# Substitutions in a minibinder against a CoA-binding domain-containing protein

The target is a CoA-binding domain-containing protein from *Tremella mesenterica*.

Target sequence: MSTQSDMLNPAMKSFILAPRFAVIGRILSDPTRFDNKVLRFYLSHSLPVTPIKPQSSPQTPSQISEETIEGLSVLSDIAQLGDITNTAISVIIRPDVGVPMIKRLFTGENQPWGVWFQPGAENEELDKFVKENKLEDKVIYGGPCILRS

Starting binder sequence: MSEEEEEEEEKKALYEFRLKLIKLYMDEVERLARGDPKIRRALRELKRLYRRFARDVRRGRAKPEDMRELADKLEILAGLAQEVDRERRAAEGQ

The predicted pose of the binder on its target:
């Protein structure tokens, strides 16, 4: 019922202290879509943010895009983040894409500062993973939306 | 604008954003606690620290340890407010 009580998520401290941000989205370039709106939210606050638009499969090197979105260079792979341990990641992409990606990141050598799954980007697999790995103080999920004005 | 000036502007913007998040969550703590006297006393102290730190940010004198203190104390109060809310909801469901 009340999503406001969920805004007191234990991972909020991690997000408050984050020095840099990234946004994972499917399209990111369409201003009517939620992923672009989250990216512009960070930009409207003059925050350092990196857009990440994952590819479903690797392309030839000639197809690796030098795409820009909102004037920012876009990464095609989360592994391309140069400072992942200081980056809090907002996830706005289907759970069957985003959740496995974040799971791999947390089991790797360099763990992200924190992760915020926006409404619609989360699933039961994520909930199980967070609880089993005791990531409740790093992962925001379950309803909280960063665009609450 | 020099590289150092850009870094200082970015740092200030970051602290201003963090303060906005802290203010939002202090308001939520206050709402969930519904006048619990322990939380209300602690929240008054936290708001005092918040206002002091906000002045430091505006004057370019923000210290990372002060930001962490605000975040740490907010985390504690948020947890307590959620417990009060859960207990209140449980009692109302009976």
């Amino acid at each position: 019922m009340s999503t406001q009580s969920d805004m007191l998520n234990p991972a909020m401290k991690s997000f408050i202290l984050a020095p840099r941000f990234a946004v994972i989205g499917r399209i990111l370039s369409d201003p009517t879509r939620f992923d672009n709106k989250v990216l512009r939210f960070y930009l409207s606050h003059s925050l350092p943010v990196t857009p990440i638009k994952p590819q479903s499969s690797p392309q030839t090197p000639s197809q690796i895009s030098e795409e820009t979105i909102e004037g920012l260079s876009v990464l095609s792979d989360i592994a391309q983040l140069g400072d992942i341990t200081n980056t809090a990641i907002s996830v706005i992409i289907r759970p069957d894409v985003g959740v496995p990606m974040i799971k791999r990141l947390f089991t790797g050598e360099n763990q992200p500062w924190g992760v915020w799954f926006q409404p619609g980007a989360e699933n039961e697999e994520l909930d199980k993973f967070v609880k089993e790995n005791k990531l409740e103080d790093k992962v925001i999920y379950g309803g909280p939306c960063i665009l609450r004005s | 604008m020099s590289e150092e000036e850009e870094e200082e502007e970015e740092k200030k913007a970051l602290y201003e954003f963090r303060l906005k998040l802290i203010k939002l969550y202090m308001d939520e703590v206050e709402r969930l606690a519904r006048g619990d006297p322990k939380i209300r006393r602690a929240l008054r102290e936290l708001k005092r620290l918040y206002r002091r730190f906000a002045r430091d940010v505006r004057r370019g004198r923000a210290k990372p340890e002060d930001m962490r203190e605000l975040a740490d104390k907010l985390e504690i109060l948020a947890g307590l407010a959620q417990e009060v809310d859960r207990e209140r909801r449980a009692a109302e469901g009976q």

All structures and binding effects here are computed predictions, and experiments might show something different.

## 1. A71→L

For this binder, A71→L is predicted to help binding. On binder helix 3, alanine touches only target L17, whereas leucine also reaches K13 and I16. The larger nonpolar side chain probably fills this space better, although the pose also shifts and other contacts are traded. This candidate becomes the parent, the design on which further substitutions are made.

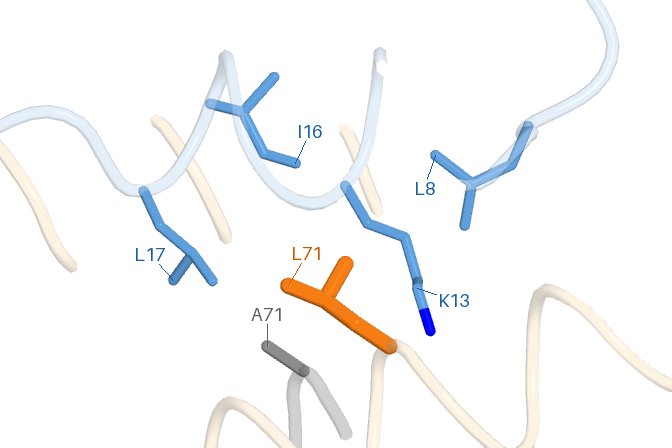
A71→L beside target K13, I16 and L17, with the old side chain gray, the new one orange and target residues blue. Here and below, any dashes link polar atoms that lie close in one sampled model; the description keeps to bonds found in a majority of the models.

## 2. L24→R and E28→K

With L24→R and E28→K on helix 1, affinity is estimated to be far higher than the parent's. Leucine only grazes target R148; arginine lies against R148 and S149 and hydrogen-bonds to the I146 backbone. Lysine keeps glutamate's contact with target M7, reaches S149 and forms a salt bridge with D6. Both new side chains find polar partners, but their contributions cannot be separated here. Both are carried forward.

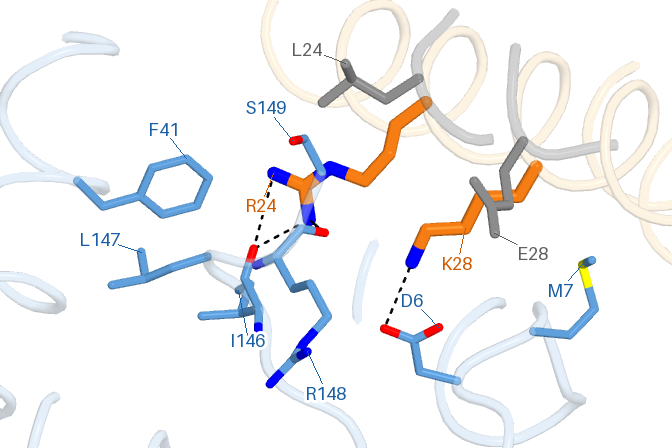
L24→R and E28→K with target D6, M7 and I146 through S149.

## 3. R24→N

In a word, the prediction for R24→N is neutral. The shorter asparagine hydrogen-bonds to the target backbone at S149 instead of I146. Binder Y25 gains a hydrogen bond to target S149, while binder K28 loses its salt bridge. The new polar contacts may offset those lost. The parent keeps arginine.

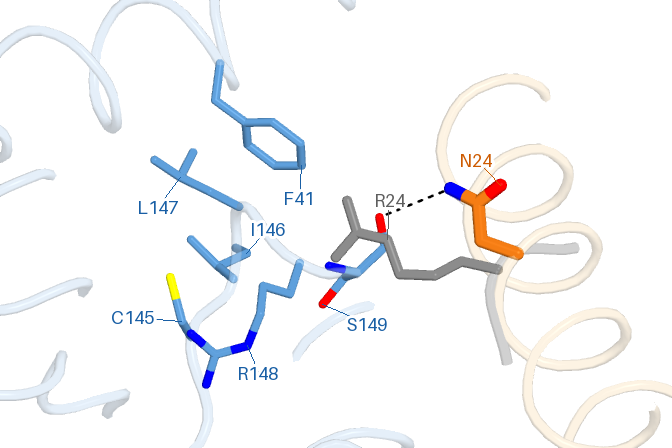
R24→N beside target C145 through S149.

## 4. A13→S

A13→S is predicted to be binding-neutral. Either small side chain rests against target S46 from helix 1, and serine's hydroxyl gains no hydrogen bond to the target. Alanine stays.

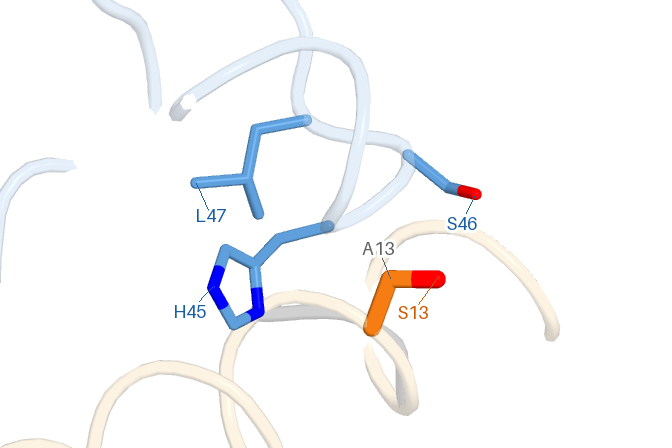
A13→S beside target H45, S46 and L47.

## 5. E10→Y and R24→L

The candidate with E10→Y and R24→L has a much lower estimated affinity than the parent. Tyrosine, early in helix 1, keeps the contact with target P48 and adds a hydrogen bond to the P19 backbone. Leucine cannot replace arginine's hydrogen bond and scarcely reaches target S149. Losing that polar anchor is the likelier cause, though it is not tested alone. Neither substitution is kept.

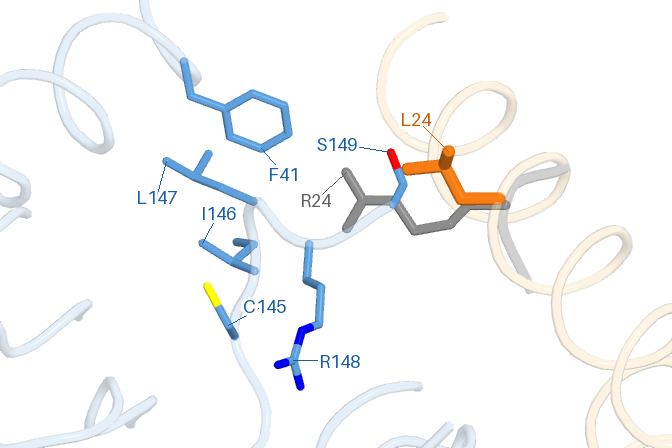
R24→L with target I146, R148 and S149.

## 6. F17→Y, R24→K and Y25→H

The computed verdict on F17→Y, R24→K and Y25→H is much worse. In the parent, these helix 1 positions respectively meet the target patch of F21, F41, H45 and L47, the target's C-terminus, and target M7, L8 and M12. The candidate cannot be placed reliably, so its contacts are unknown. Added polarity at two largely nonpolar patches may contribute, as may the loss of arginine. The parent stands.

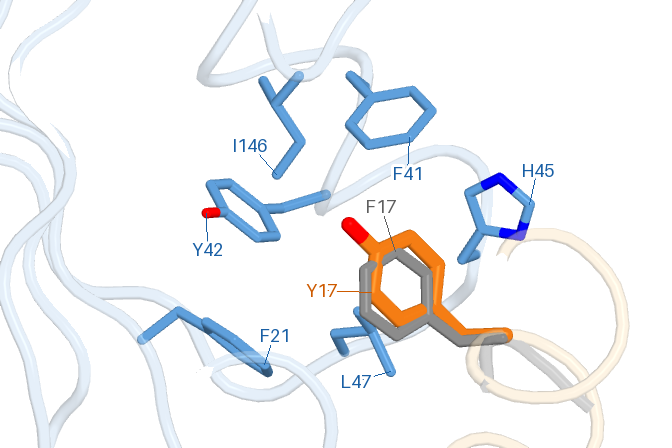
F17→Y, laid onto the parent's pose, among target F21, F41, H45 and L47.

## 7. E10→I, Y25→V and E75→Q

Together, E10→I, Y25→V and E75→Q are expected to leave binding about unchanged. Isoleucine still touches target P48, but valine only brushes M7 and L8, which tyrosine covers. On helix 3, glutamine exchanges the salt bridge to target K13 for a hydrogen bond and meets L8 and P10. Binder Q82 gains hydrogen bonds to target D6, so gains may balance losses. The parent is retained.

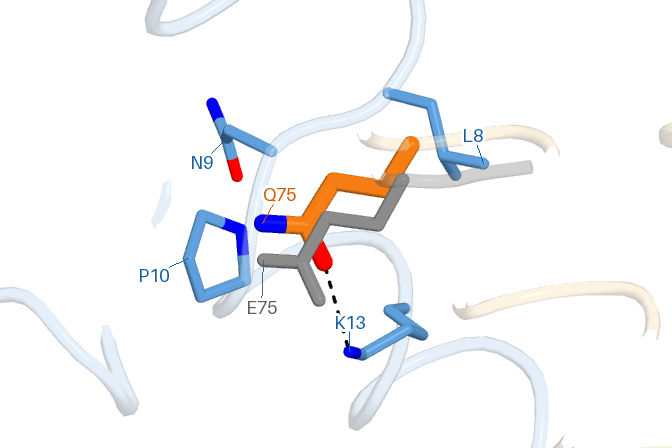
E75→Q with target L8, N9, P10 and K13.

## 8. L14→M, Y25→F and E75→D

With L14→M, Y25→F and E75→D, estimated affinity falls below the parent's. Methionine on helix 1 keeps target P19 and L47 and adds F21 and P48. Phenylalanine meets the same residues as tyrosine, and aspartate preserves the salt bridge to target K13. Binder E10, A13 and M67 lose some packing, but the contacts do not clearly explain the decline. The candidate is set aside.

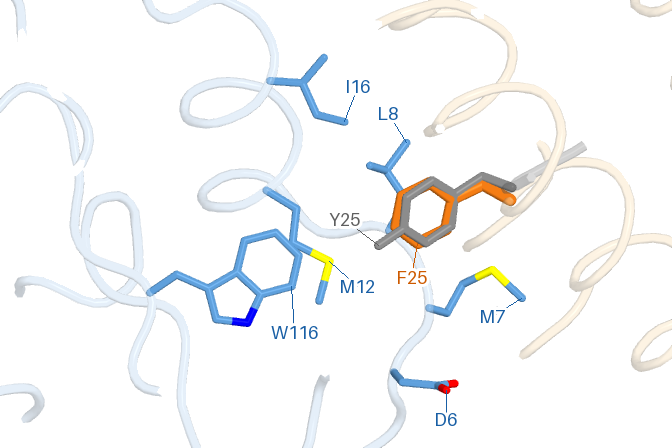
Y25→F with target M7, L8, M12 and I16.

## 9. E10→M, R18→H and R24→H

For E10→M, R18→H and R24→H, the prediction is far worse. In the parent, E10 touches target P48, and R18 on helix 1 hydrogen-bonds to the target backbone at I16, L17 and A18. Histidine is shorter than arginine and mostly uncharged, so it may miss the backbone partners of both R18 and R24. No dependable pose is available to check this, and the parent remains.

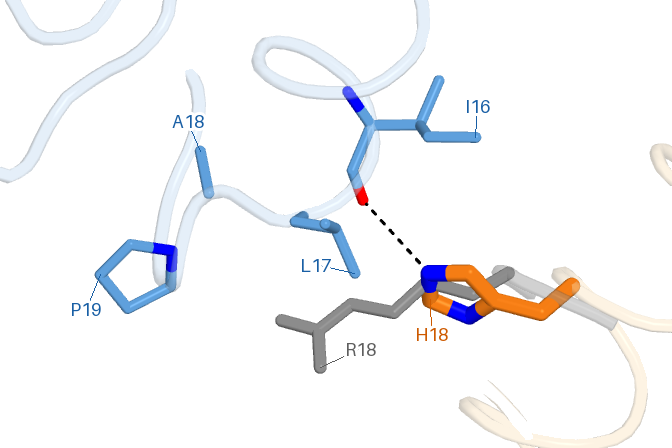
R18→H beside target I16, L17, A18 and P19.

## 10. L71→I, L74→F and Q82→H

L71→I, L74→F and Q82→H are predicted to hinder binding severely. On the parent's helix 3, L71 meets target K13, I16 and L17, while binder L74 and Q82 meet target L8 and M7, respectively. Branching near the backbone and bulky rings could spoil this fit, but the candidate's placement is too uncertain to say. None is adopted.

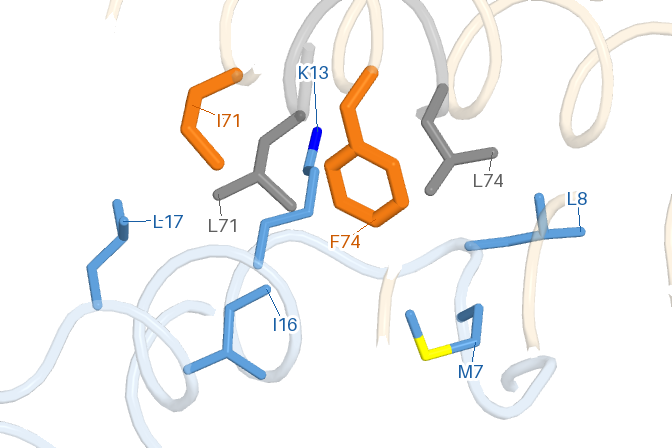
L71→I and L74→F with target M7, L8, K13, I16 and L17.

## 11. F17→N

The F17→N candidate's affinity is estimated to be far below the parent's. Phenylalanine sits among target F21, F41, H45 and L47; with asparagine, no credible complex emerges. This lone substitution suggests that a small polar amide cannot stand in for a broad nonpolar ring here. Phenylalanine stays.

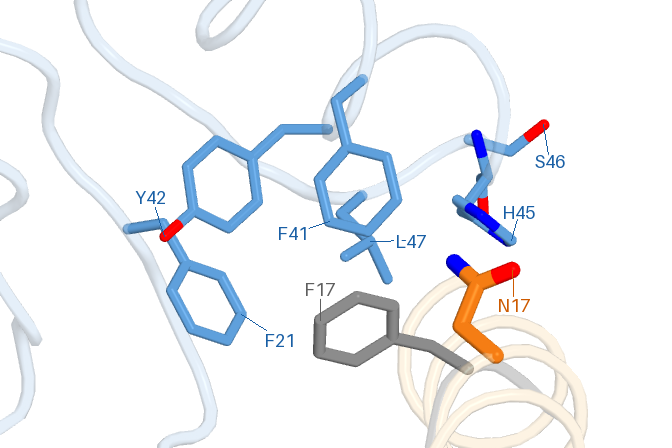
F17→N, laid onto the parent's pose, with target F21, F41, H45 and L47.

## 12. K20→F, Y25→W and E75→L

In a word, the modelled outcome of K20→F, Y25→W and E75→L is better. On helix 1, phenylalanine adds target F41 to lysine's contact with H45. Tryptophan keeps target M7, L8 and M12, reaches I16 and hydrogen-bonds to the D6 backbone. Leucine gives up the salt bridge to target K13 and lies against L8, N9 and P10.

Broader nonpolar burial plausibly outweighs the loss of this bridge and that of binder K28, though no single substitution can take the credit. This candidate becomes the parent.

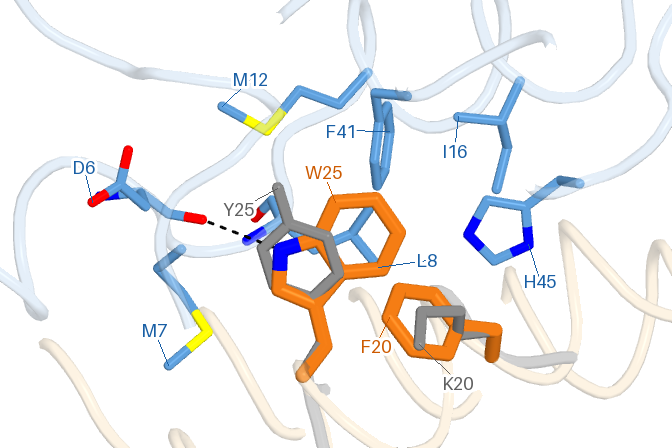
Y25→W and K20→F with target D6, M7, M12, I16, F41 and H45.

## 13. R31→Q

R31→Q is computed to be binding-neutral. Late in helix 1, arginine only skims target T3 and S149, and glutamine makes no lasting contact, so there seems little to lose. The parent is unchanged.

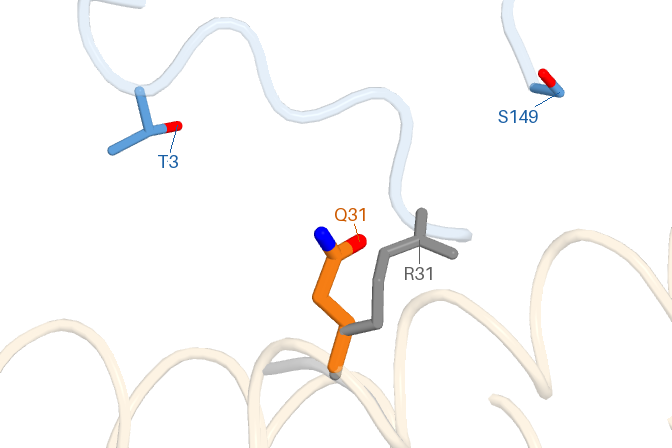
R31→Q near target T3 and S149.

## 14. F17→W, R31→Y and L75→M

With F17→W, R31→Y and L75→M, estimated affinity is close to the parent's. Tryptophan retains target F41, H45 and L47 and adds I16, F21, Y42 and I146. Tyrosine finds no steady partner, and methionine repeats leucine's contacts. The contacts leave unexplained why the wider packing brings no net gain. The parent is kept.

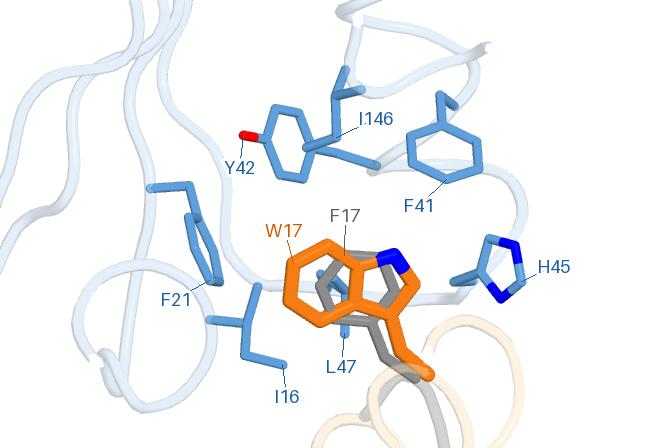
F17→W among target F21, F41, Y42, H45, L47 and I146.

## 15. L14→F and R24→K

The predicted verdict on L14→F and R24→K is worse. Phenylalanine loses leucine's hold on target P19 and L47 and only grazes L17 and A18, while nearby binder R18 loses its contacts with target L17. Lysine hydrogen-bonds to the target backbone only at R148, where arginine's broad guanidinium group also engages I146 and L147. Either change could be responsible, and neither is kept.

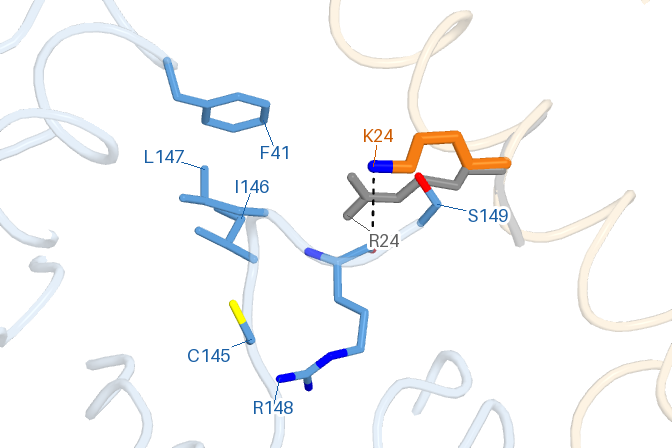
R24→K beside target I146, L147, R148 and S149.

## The final design and the target's preferences

The best design is candidate 12, predicted to bind far better than the start. It carries K20→F, L24→R, Y25→W, E28→K, A71→L and E75→L.

Final binder sequence: MSEEEEEEEEKKALYEFRLFLIKRWMDKVERLARGDPKIRRALRELKRLYRRFARDVRRGRAKPEDMRELLDKLLILAGLAQEVDRERRAAEGQ

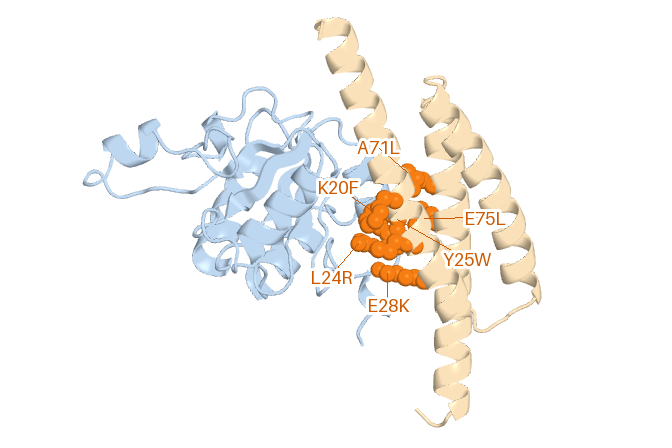
The final complex, with the target pale blue, the binder pale orange and side chains that differ from the start as orange spheres.

The predictions favor broad nonpolar packing from helices 1 and 3. Aromatic rings at binder positions 17 and 20 cover target F41 and H45, and leucine at 14 meets target P19 and L47. Tryptophan at 25 and leucines at 71, 74 and 75 cover the target's N-terminal region from M7 to L17. Of these binder residues, only F17 and L71 are supported by single substitutions.

They also favor hydrogen-bond donors that reach the target backbone: arginine at binder positions 18 and 24, with asparagine comparable at 24, and lysine at 28. Binder positions 13 and 31 tolerate the changes tried, and the salt bridge from position 75 appears dispensable.

The clearest thing to avoid is a small polar residue such as asparagine at binder position 17. Less certainly, since the evidence comes from combinations, the predictions disfavor replacing binder L14 or R18, placing leucine, histidine or lysine at 24, and reshaping positions 71, 74 and 82 together.